# Editing a nanobody against a Lon proteolytic domain

The starting design is a 119-residue nanobody (VHH) that has no well-defined position on its target when the two are modelled together. The target is a Lon proteolytic domain-containing protein from Oscillibacter sp. KLE 1728, and the sequence used may be a single domain of it.

Target: MSLDEPAADLAAVIALASSYLDRPVPADLVAIGEVGLTGELRSVSQLGQRVSEVRRLGFTQCLIPSRRTGELAAPAGLRLIPVRNIGEAIRAALRPSE

Starting nanobody: QVQLVESGGGLVQAGGSLRLSCTASGRTSSILAMAWFRQAPGKEREFLATVIWRSGGTYYMDSVKGRFTISRDKGKNTVYLQMDSLKPEDTAVYYCTAVVRGSRYTVYWGQGTQVTVSS

This is the structural model for those sequences.
């Protein structure tokens, strides 16, 4: 599975934010999403297949764009975290544990 | 594995404009995003803007939105920062960065270019 497609956009922005904030991204978290021309988050093709691969690889949290993706069923053992925008994604990915 | 070279810095009067360039070389096919940061004397490093390499999508911090424009030319492996309506408080070293995909995401940094805005 390659993340050098549109689906890797959100993860790349989170990596920049992690470097800036000096806060590591949780090891069990993956972000999937396309960033559009004006900075908006977009869903990506084959989201169900990508989410299934995320779980197979052993991750337990997955950020996904919230635009009409509610019909996607989460695989057992994987928490899907819908986010509306880049700011929300950064806060969710880099939030200190409780 | 990726080298970044900034250019275009210099001295400019307040209200003026300046365009920074940053050219990536090396293993550039794995670049996912490029971004600009700056660090003013005595202050912490500040993220300014990023561009998604594949699509050209952009994201800006509020401090520069409307005054700075990030863009890229994939054919030249170059990211630009067009800075308009410059103020003395924009004086800083400006750094180019690139996010590169490998076994993990790695952020590479250029050496920086000085921008000085005089009143």
């Amino acid at each position: 599975m390659s993340l050098d497609e549109p689906a890797a956009d959100l993860a790349a922005v989170i990596a920049l934010a992690s470097s800036y904030l000096d806060r590591p991204v949780p090891a069990d978290l993956v972000a999937i999403g396309e960033v559009g021309l004006t900075g908006e988050l977009r869903s990506v093709s084959q989201l169900g297949q990508r989410v299934s691969e995320v779980r197979r690889l052993g991750f337990t949290q997955c950020l996904i764009p919230s635009r009409r993706t509610g019909e996607l069923a989460a695989p057992a053992g994987l928490r899907l975290i819908p986010v509306r925008n880049i700011g929300e994604a950064i806060r969710a990915a880099l939030r200190p544990s409780e | 594995q990726v080298q970044l070279v900034e250019s275009g810095g210099g001295l400019v009067q307040a209200g003026g404009s300046l365009r920074l360039s940053c050219t990536a070389s090396g293993r550039t096919s794995s670049i996912l995003a490029m971004a600009w940061f700056r660090q003013a004397p005595g202050k912490e490093r500040e993220f300014l803007a990023t561009v998604i390499w594949r699509s050209g999508g952009t994201y800006y911090m509020d401090s520069v939105k409307g005054r700075f424009t990030i863009s890229r030319d994939k054919g030249k492996n170059t990211v630009y920062l067009q800075m308009d309506s410059l103020k003395p408080e924009d004086t800083a070293v400006y750094y180019c960065t690139a996010v590169v995909r490998g076994s993990r995401y790695t952020v590479y940094w250029g050496q920086g270019t000085q921008v000085t805005v005089s009143s």

All structures and binding effects here are computed predictions, so they may be mistaken. Residues are numbered sequentially along each chain, without an antibody numbering scheme. Each candidate is compared with its parent, the best design up to that point.

## 1. V107P

Binder Val107, in CDR3, becomes proline. With the parent's placement unresolved, the valine has no assignable contacts. The candidate performs about the same in silico and is not kept. Pro107 rests against target Leu16 and Ser19, but this contact brings no clear advantage.

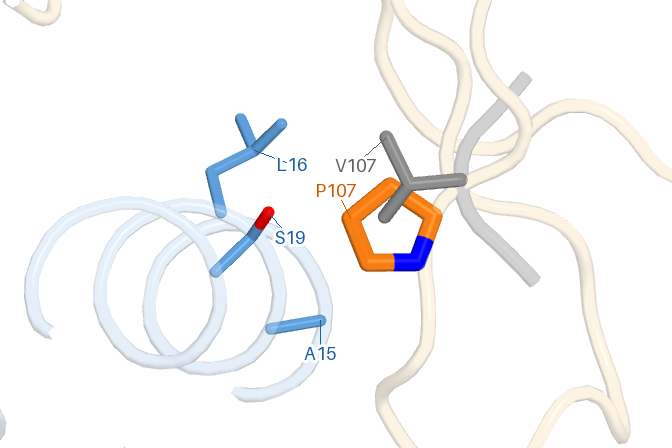
V107P beside target Ala15, Leu16 and Ser19, with the old side chain gray, the new one orange and target residues blue. Throughout, dashed lines are the polar contacts of just the one model drawn; only those that persist from model to model count as bonds in the text.

## 2. I52F

Phenylalanine replaces Ile52 in CDR2, whose contacts are likewise undefined. This candidate is expected to be a stronger binder and becomes the parent. Phe52 lies against target Asp9, Val13 and Val35. Its broad ring probably helps anchor the nanobody by covering nonpolar surface between a helix and a strand.

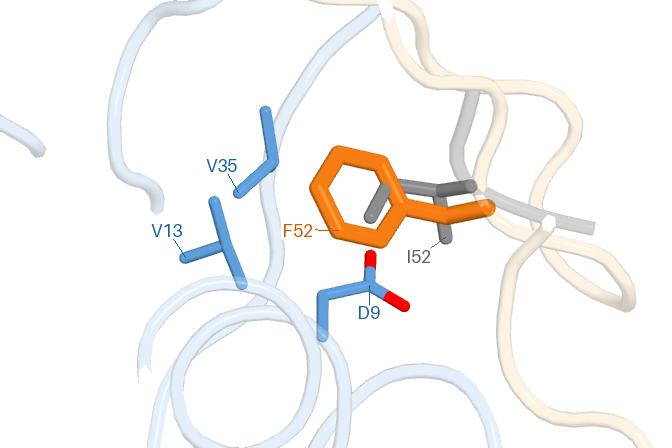
I52F with target Asp9, Val13 and Val35.

## 3. V99L

CDR3 Val99, which sits against target Ala12 and Leu16, is lengthened to leucine. The modelled interface deteriorates, so valine stays. The nanobody can no longer be placed reliably, suggesting that the space against this helix suits a compact side chain and has little room for another carbon.

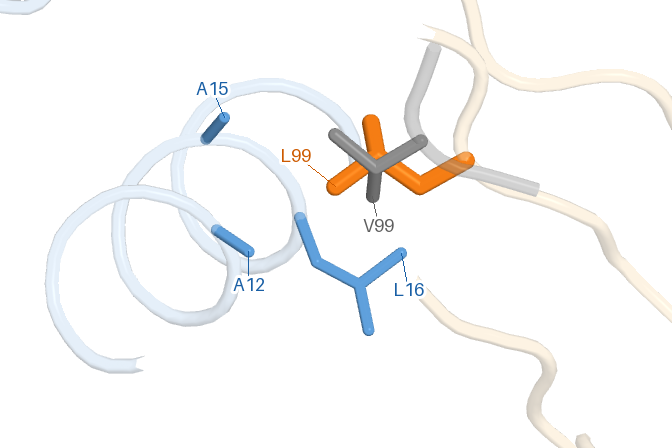
V99L with target Ala12, Ala15 and Leu16.

## 4. Y59L

In CDR2, Tyr59 touches target Ile86 and is changed to leucine. The candidate outperforms its parent in silico, and the edit is carried forward. Leu59 keeps the Ile86 contact and also reaches target Gly39. A smaller aliphatic group may settle against this loop more easily than a rigid phenol ring.

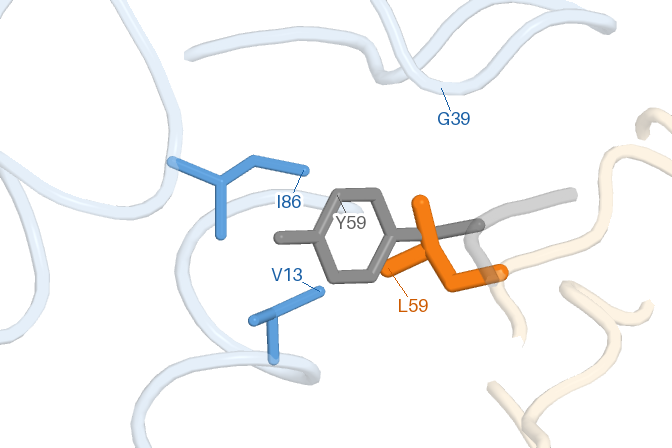
Y59L with target Val13, Gly39 and Ile86.

## 5. S30G

Ser30 in CDR1, which has no consistent contact with the target, becomes glycine. Predicted binding is essentially unchanged, and the parent stands. Gly30 also finds no steady partner, so removing the side chain probably takes nothing from the interface.

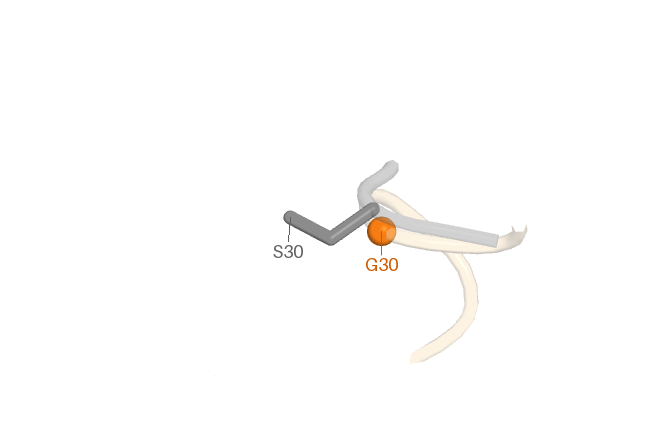
S30G, with no target residue near enough to be drawn.

## 6. R54Y

This edit puts tyrosine in place of CDR2 Arg54, which leans on target Glu5. The two designs are roughly level in silico, and arginine is retained. Tyr54 touches the same glutamate, which suggests that a positive charge is not essential here despite the acidic neighbor.

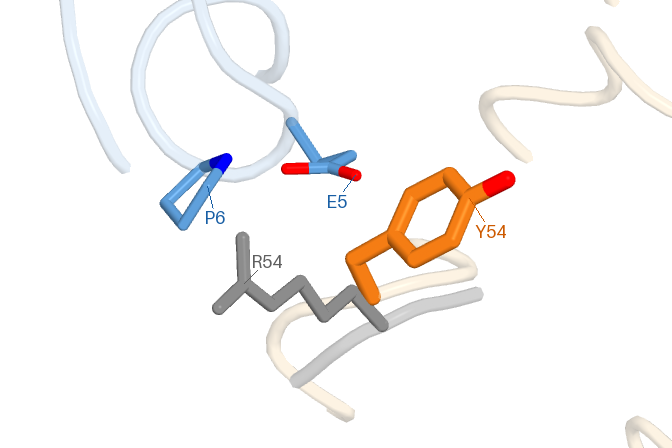
R54Y with target Glu5 and Pro6.

## 7. Y105R and V107Y

Two CDR3 residues change together. Tyr105, covering target Ala11, Ala12 and Ala15, becomes arginine, while Val107, against target Ala15, Leu16 and Ser19, becomes tyrosine. The candidate is expected to be a much weaker binder and is dropped.

No dependable binding orientation remains. Arginine may be a poor cover for an alanine-rich surface, and tyrosine may crowd the helix, but their effects cannot be separated.

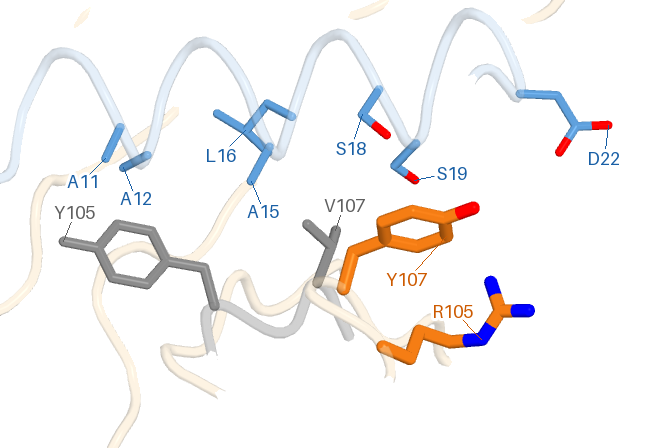
Y105R and V107Y with target residues including Ala11, Ala12, Ala15, Leu16 and Ser19.

## 8. L32F

CDR1 Leu32, in contact with target Ala8 and Ala12, is replaced by phenylalanine. The result underperforms in silico, and leucine stays. Phe32 touches target Glu5 and Ala8, while both it and binder Tyr105 lose contact with Ala12. The ring apparently disturbs the close fit around that small residue.

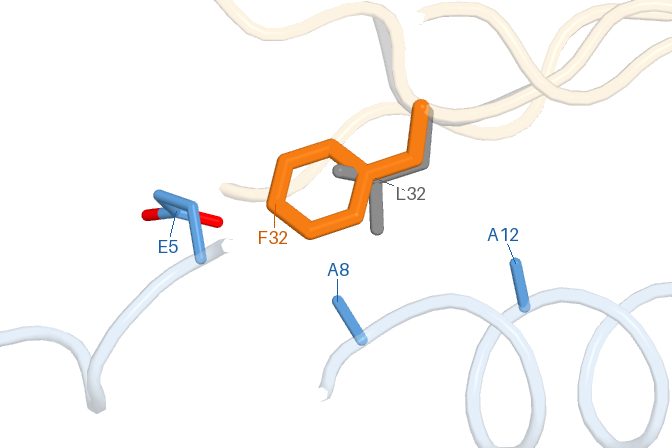
L32F with target Glu5, Ala8 and Ala12.

## 9. T97F

Thr97 in CDR3 only grazes target Leu16, and here it becomes phenylalanine. Weaker binding is predicted, so the edit is discarded. Phe97 does reach target Leu16 and Ser19, but other contacts disappear: binder Ala35 leaves Leu16, binder Tyr105 leaves Ala12, and binder Val107 leaves Ala15. The extra bulk seems to prop the surfaces apart.

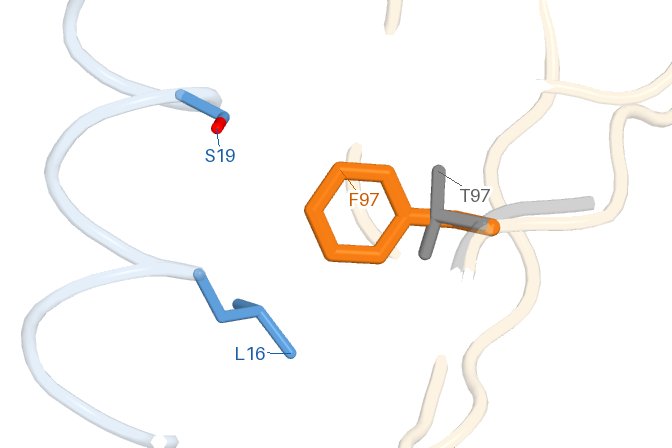
T97F with target Leu16 and Ser19.

## 10. S55N

Asparagine replaces CDR2 Ser55, which brushes target Asp9, Val35 and Leu37. The modelled interface is about as good as before, and the parent is unchanged.

Asn55 hydrogen-bonds to the backbone of target Val35 and rests on Leu37, while binder Arg54 gains salt bridges to target Asp9 and Glu34. These contacts look favorable and do not explain the lack of improvement.

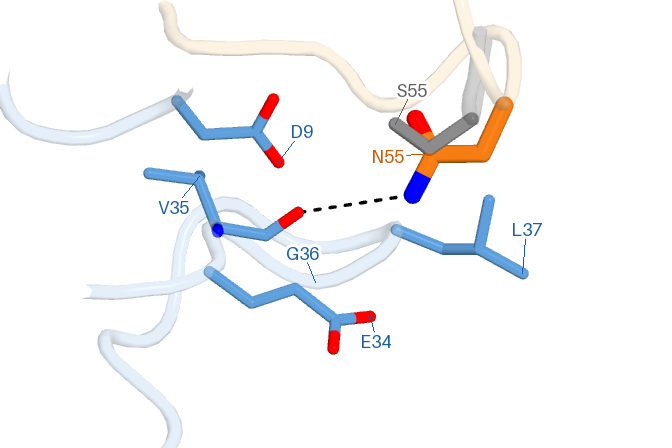
S55N with target Asp9 and the stretch from Glu34 to Leu37.

## 11. A35Y

Binder Ala35, at the end of CDR1, touches target Leu16 and is enlarged to tyrosine. The modelled interface deteriorates sharply, so alanine is kept.

Tyr35 still meets Leu16 and hydrogen-bonds to the backbone of target Ala12, and binder Phe37 also reaches Leu16. However, binder Tyr105 and Val107 lose their respective contacts with target Ala12 and Ala15, and binder Trp109 loses its hydrogen bond to target Ser19. As with T97F, a large ring probably displaces the helix from CDR3.

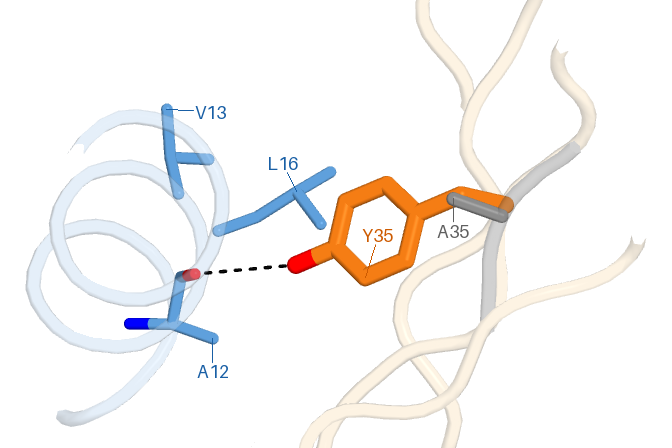
A35Y with target Ala12, Val13 and Leu16.

## 12. S55R

Binder Ser55, still only skimming target Asp9, Val35 and Leu37, now becomes arginine. This candidate outperforms in silico and takes over as parent.

Arg55 lies against target Pro6. Framework Trp109 gains contact with target Tyr20, while binder Leu32 loses target Ala12. A long, positive side chain may suit this acidic neighborhood, although Arg55 shows no salt bridge in this model.

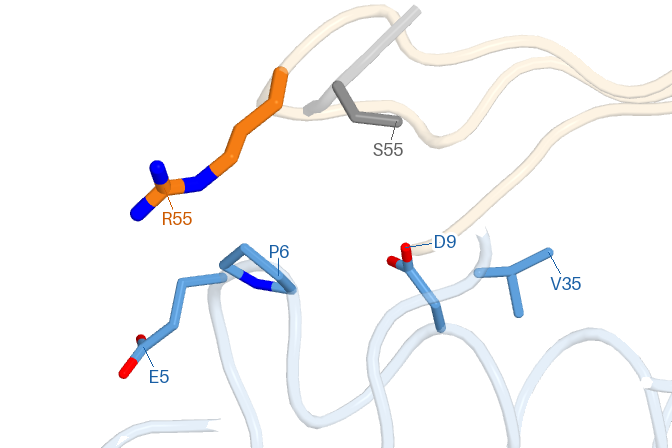
S55R with target Glu5, Pro6, Asp9 and Val35.

## 13. R54S and L59Y

Binder Arg54, now salt-bridged to target Asp4, becomes serine, and binder Leu59, against target Ile86, reverts to tyrosine. The pair underperforms by a wide margin in silico and is not adopted.

Ser54 makes only glancing contact with target Glu5, Pro6 and Asp9, and Tyr59 still touches Ile86. Binder Leu32 regains target Ala12 and binder Thr58 forms a backbone hydrogen bond with target Gly39, but binder Val107 loses target Ala15. The lost salt bridge could matter, as could undoing the favorable edit from candidate 4.

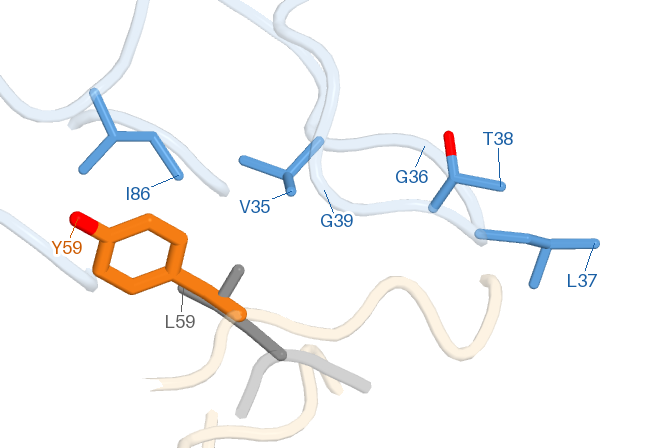
L59Y with target Val35 through Gly39 and Ile86.

## 14. F52G and T58Y

In CDR2, glycine replaces Phe52, which covers target Asp9, Val13 and Val35, and tyrosine replaces Thr58, which lightly touches target Gly36 and Leu37. A far weaker binder is expected, and neither edit is kept. The model no longer settles on a convincing complex. Losing the phenylalanine ring is a plausible cause given candidate 2, though T58Y may contribute.

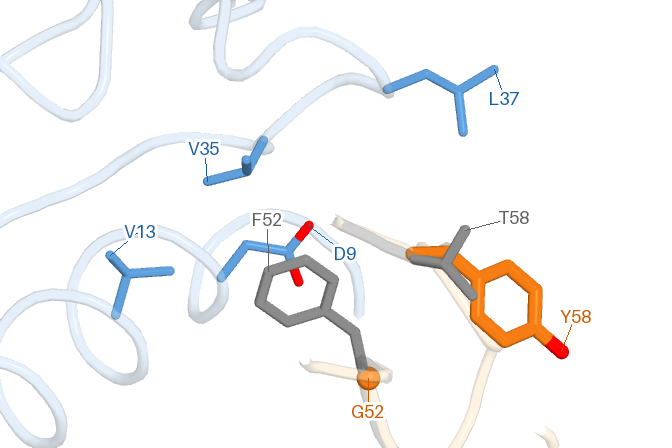
F52G and T58Y laid onto the parent's pose, with target Asp9, Val13, Val35 and Leu37.

## 15. S30G

The glycine edit is repeated on the current parent, where binder Ser30 still lacks a steady target contact. Again the prediction hardly moves, and serine remains. Gly30 makes no lasting contact either, consistent with a position outside the binding surface.

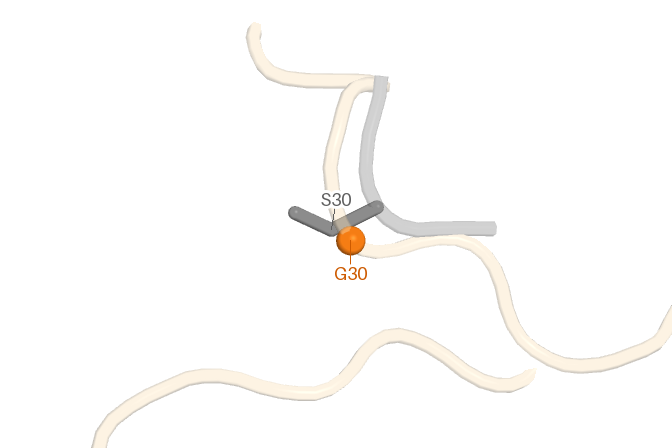
S30G on the current parent, with no target residue close enough to show.

## 16. R54S

Binder Arg54, with its salt bridge to target Asp4, is changed to serine on its own. The candidate roughly matches the parent in silico and is not carried forward.

Ser54 touches target Glu5, and the salt bridge appears dispensable. Because candidate 13 has the same parent, its large loss points to L59Y, either alone or in combination with R54S.

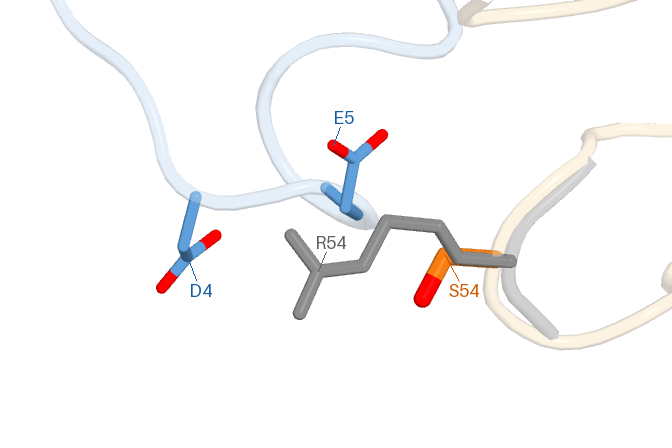
R54S with target Asp4 and Glu5.

## 17. I31L and A33L

Two CDR1 residues become leucine: Ile31, which has no stable target contact, and Ala33, which just reaches target Ala12. The modelled interface improves, and both edits pass into the new parent.

Leu31 remains without a partner, whereas Leu33 fits against target Ala12 and Val13. Binder Leu32 recovers Ala12 and binder Leu59 gains target Thr38, although binder Ala35 loses target Leu16. The contacts suggest that Leu33 fills spare nonpolar space, but neither edit is tested alone.

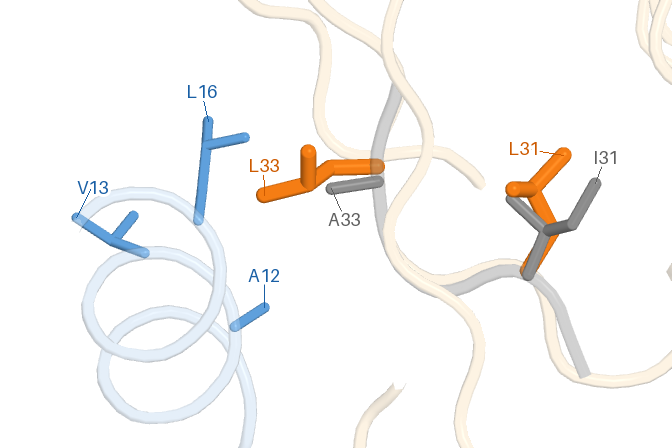
I31L and A33L with target Ala12, Val13 and Leu16.

## 18. F52M and T58N

Binder Phe52, against target Asp9, Val13 and Val35, becomes methionine, while binder Thr58, in faint contact with target Leu37, becomes asparagine. The candidate is expected to be a weaker binder, so the parent stays.

Met52 keeps the same partners, and Asn58 forms a backbone-to-backbone hydrogen bond with target Gly39. Binder Arg55 shifts onto target Pro6, giving up the Asp9 salt bridge and Val35 backbone hydrogen bond that it makes in the parent. Binder Leu59 trades target Thr38 for Ile86. Either edit could be responsible for what looks like a less favorable seating of CDR2.

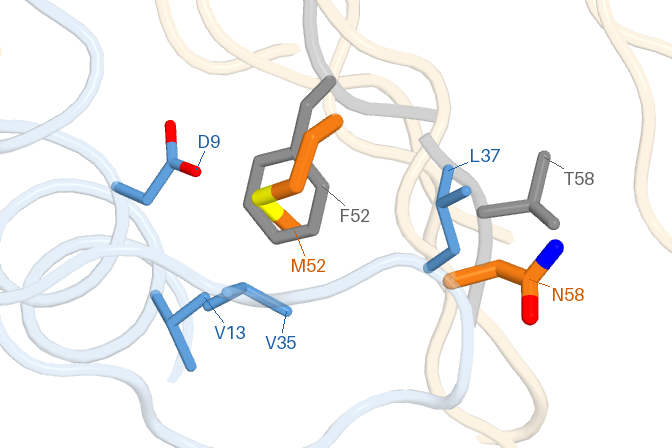
F52M and T58N with target Asp9, Val13, Val35 and Leu37.

## The final design and what the predictions favor

Candidate 17 is the best overall, carrying I31L, A33L, I52F, S55R and Y59L. It is expected to be a much stronger binder than the starting design, although confidence in its interface is only moderate.

Final nanobody: QVQLVESGGGLVQAGGSLRLSCTASGRTSSLLLMAWFRQAPGKEREFLATVFWRRGGTLYMDSVKGRFTISRDKGKNTVYLQMDSLKPEDTAVYYCTAVVRGSRYTVYWGQGTQVTVSS

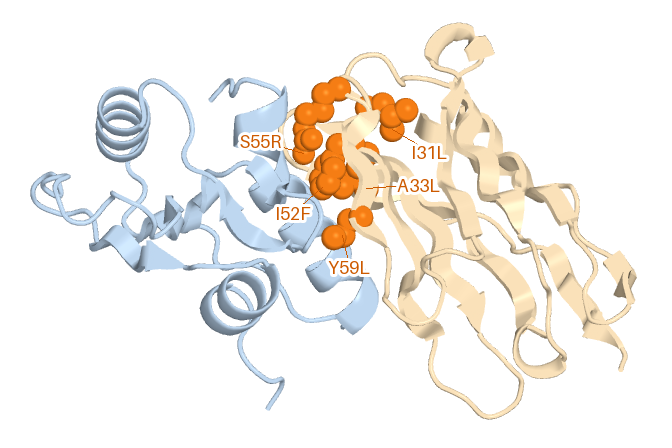
The final complex, with the target pale blue, the binder pale orange and side chains that differ from the start as orange spheres.

The predictions favor a close, largely nonpolar fit along the target helix that presents Ala12, Val13, Ala15 and Leu16. The binder covers it with leucines at 32 and 33, compact valines at 99 and 107, and the flat ring of Tyr105. Framework Phe37, Arg45 and Trp109 gather around target Tyr20, with Trp109 also hydrogen-bonding to target Ser19. At the other end, binder Arg101 meets target Met1 and Ser2.

In CDR2, the models prefer an aromatic ring at 52 against target Val13 and Val35, arginine at 55 near target Asp9, and leucine over tyrosine at 59. Binder positions 30 and 54 tolerate the single edits tried.

The main thing to avoid is extra bulk at binder positions 32, 35, 97 and 99, where every enlargement tried weakens predicted binding. Even a new hydrogen bond or packing contact is a poor trade in these models when it comes with a loosening of CDR3 from the helix.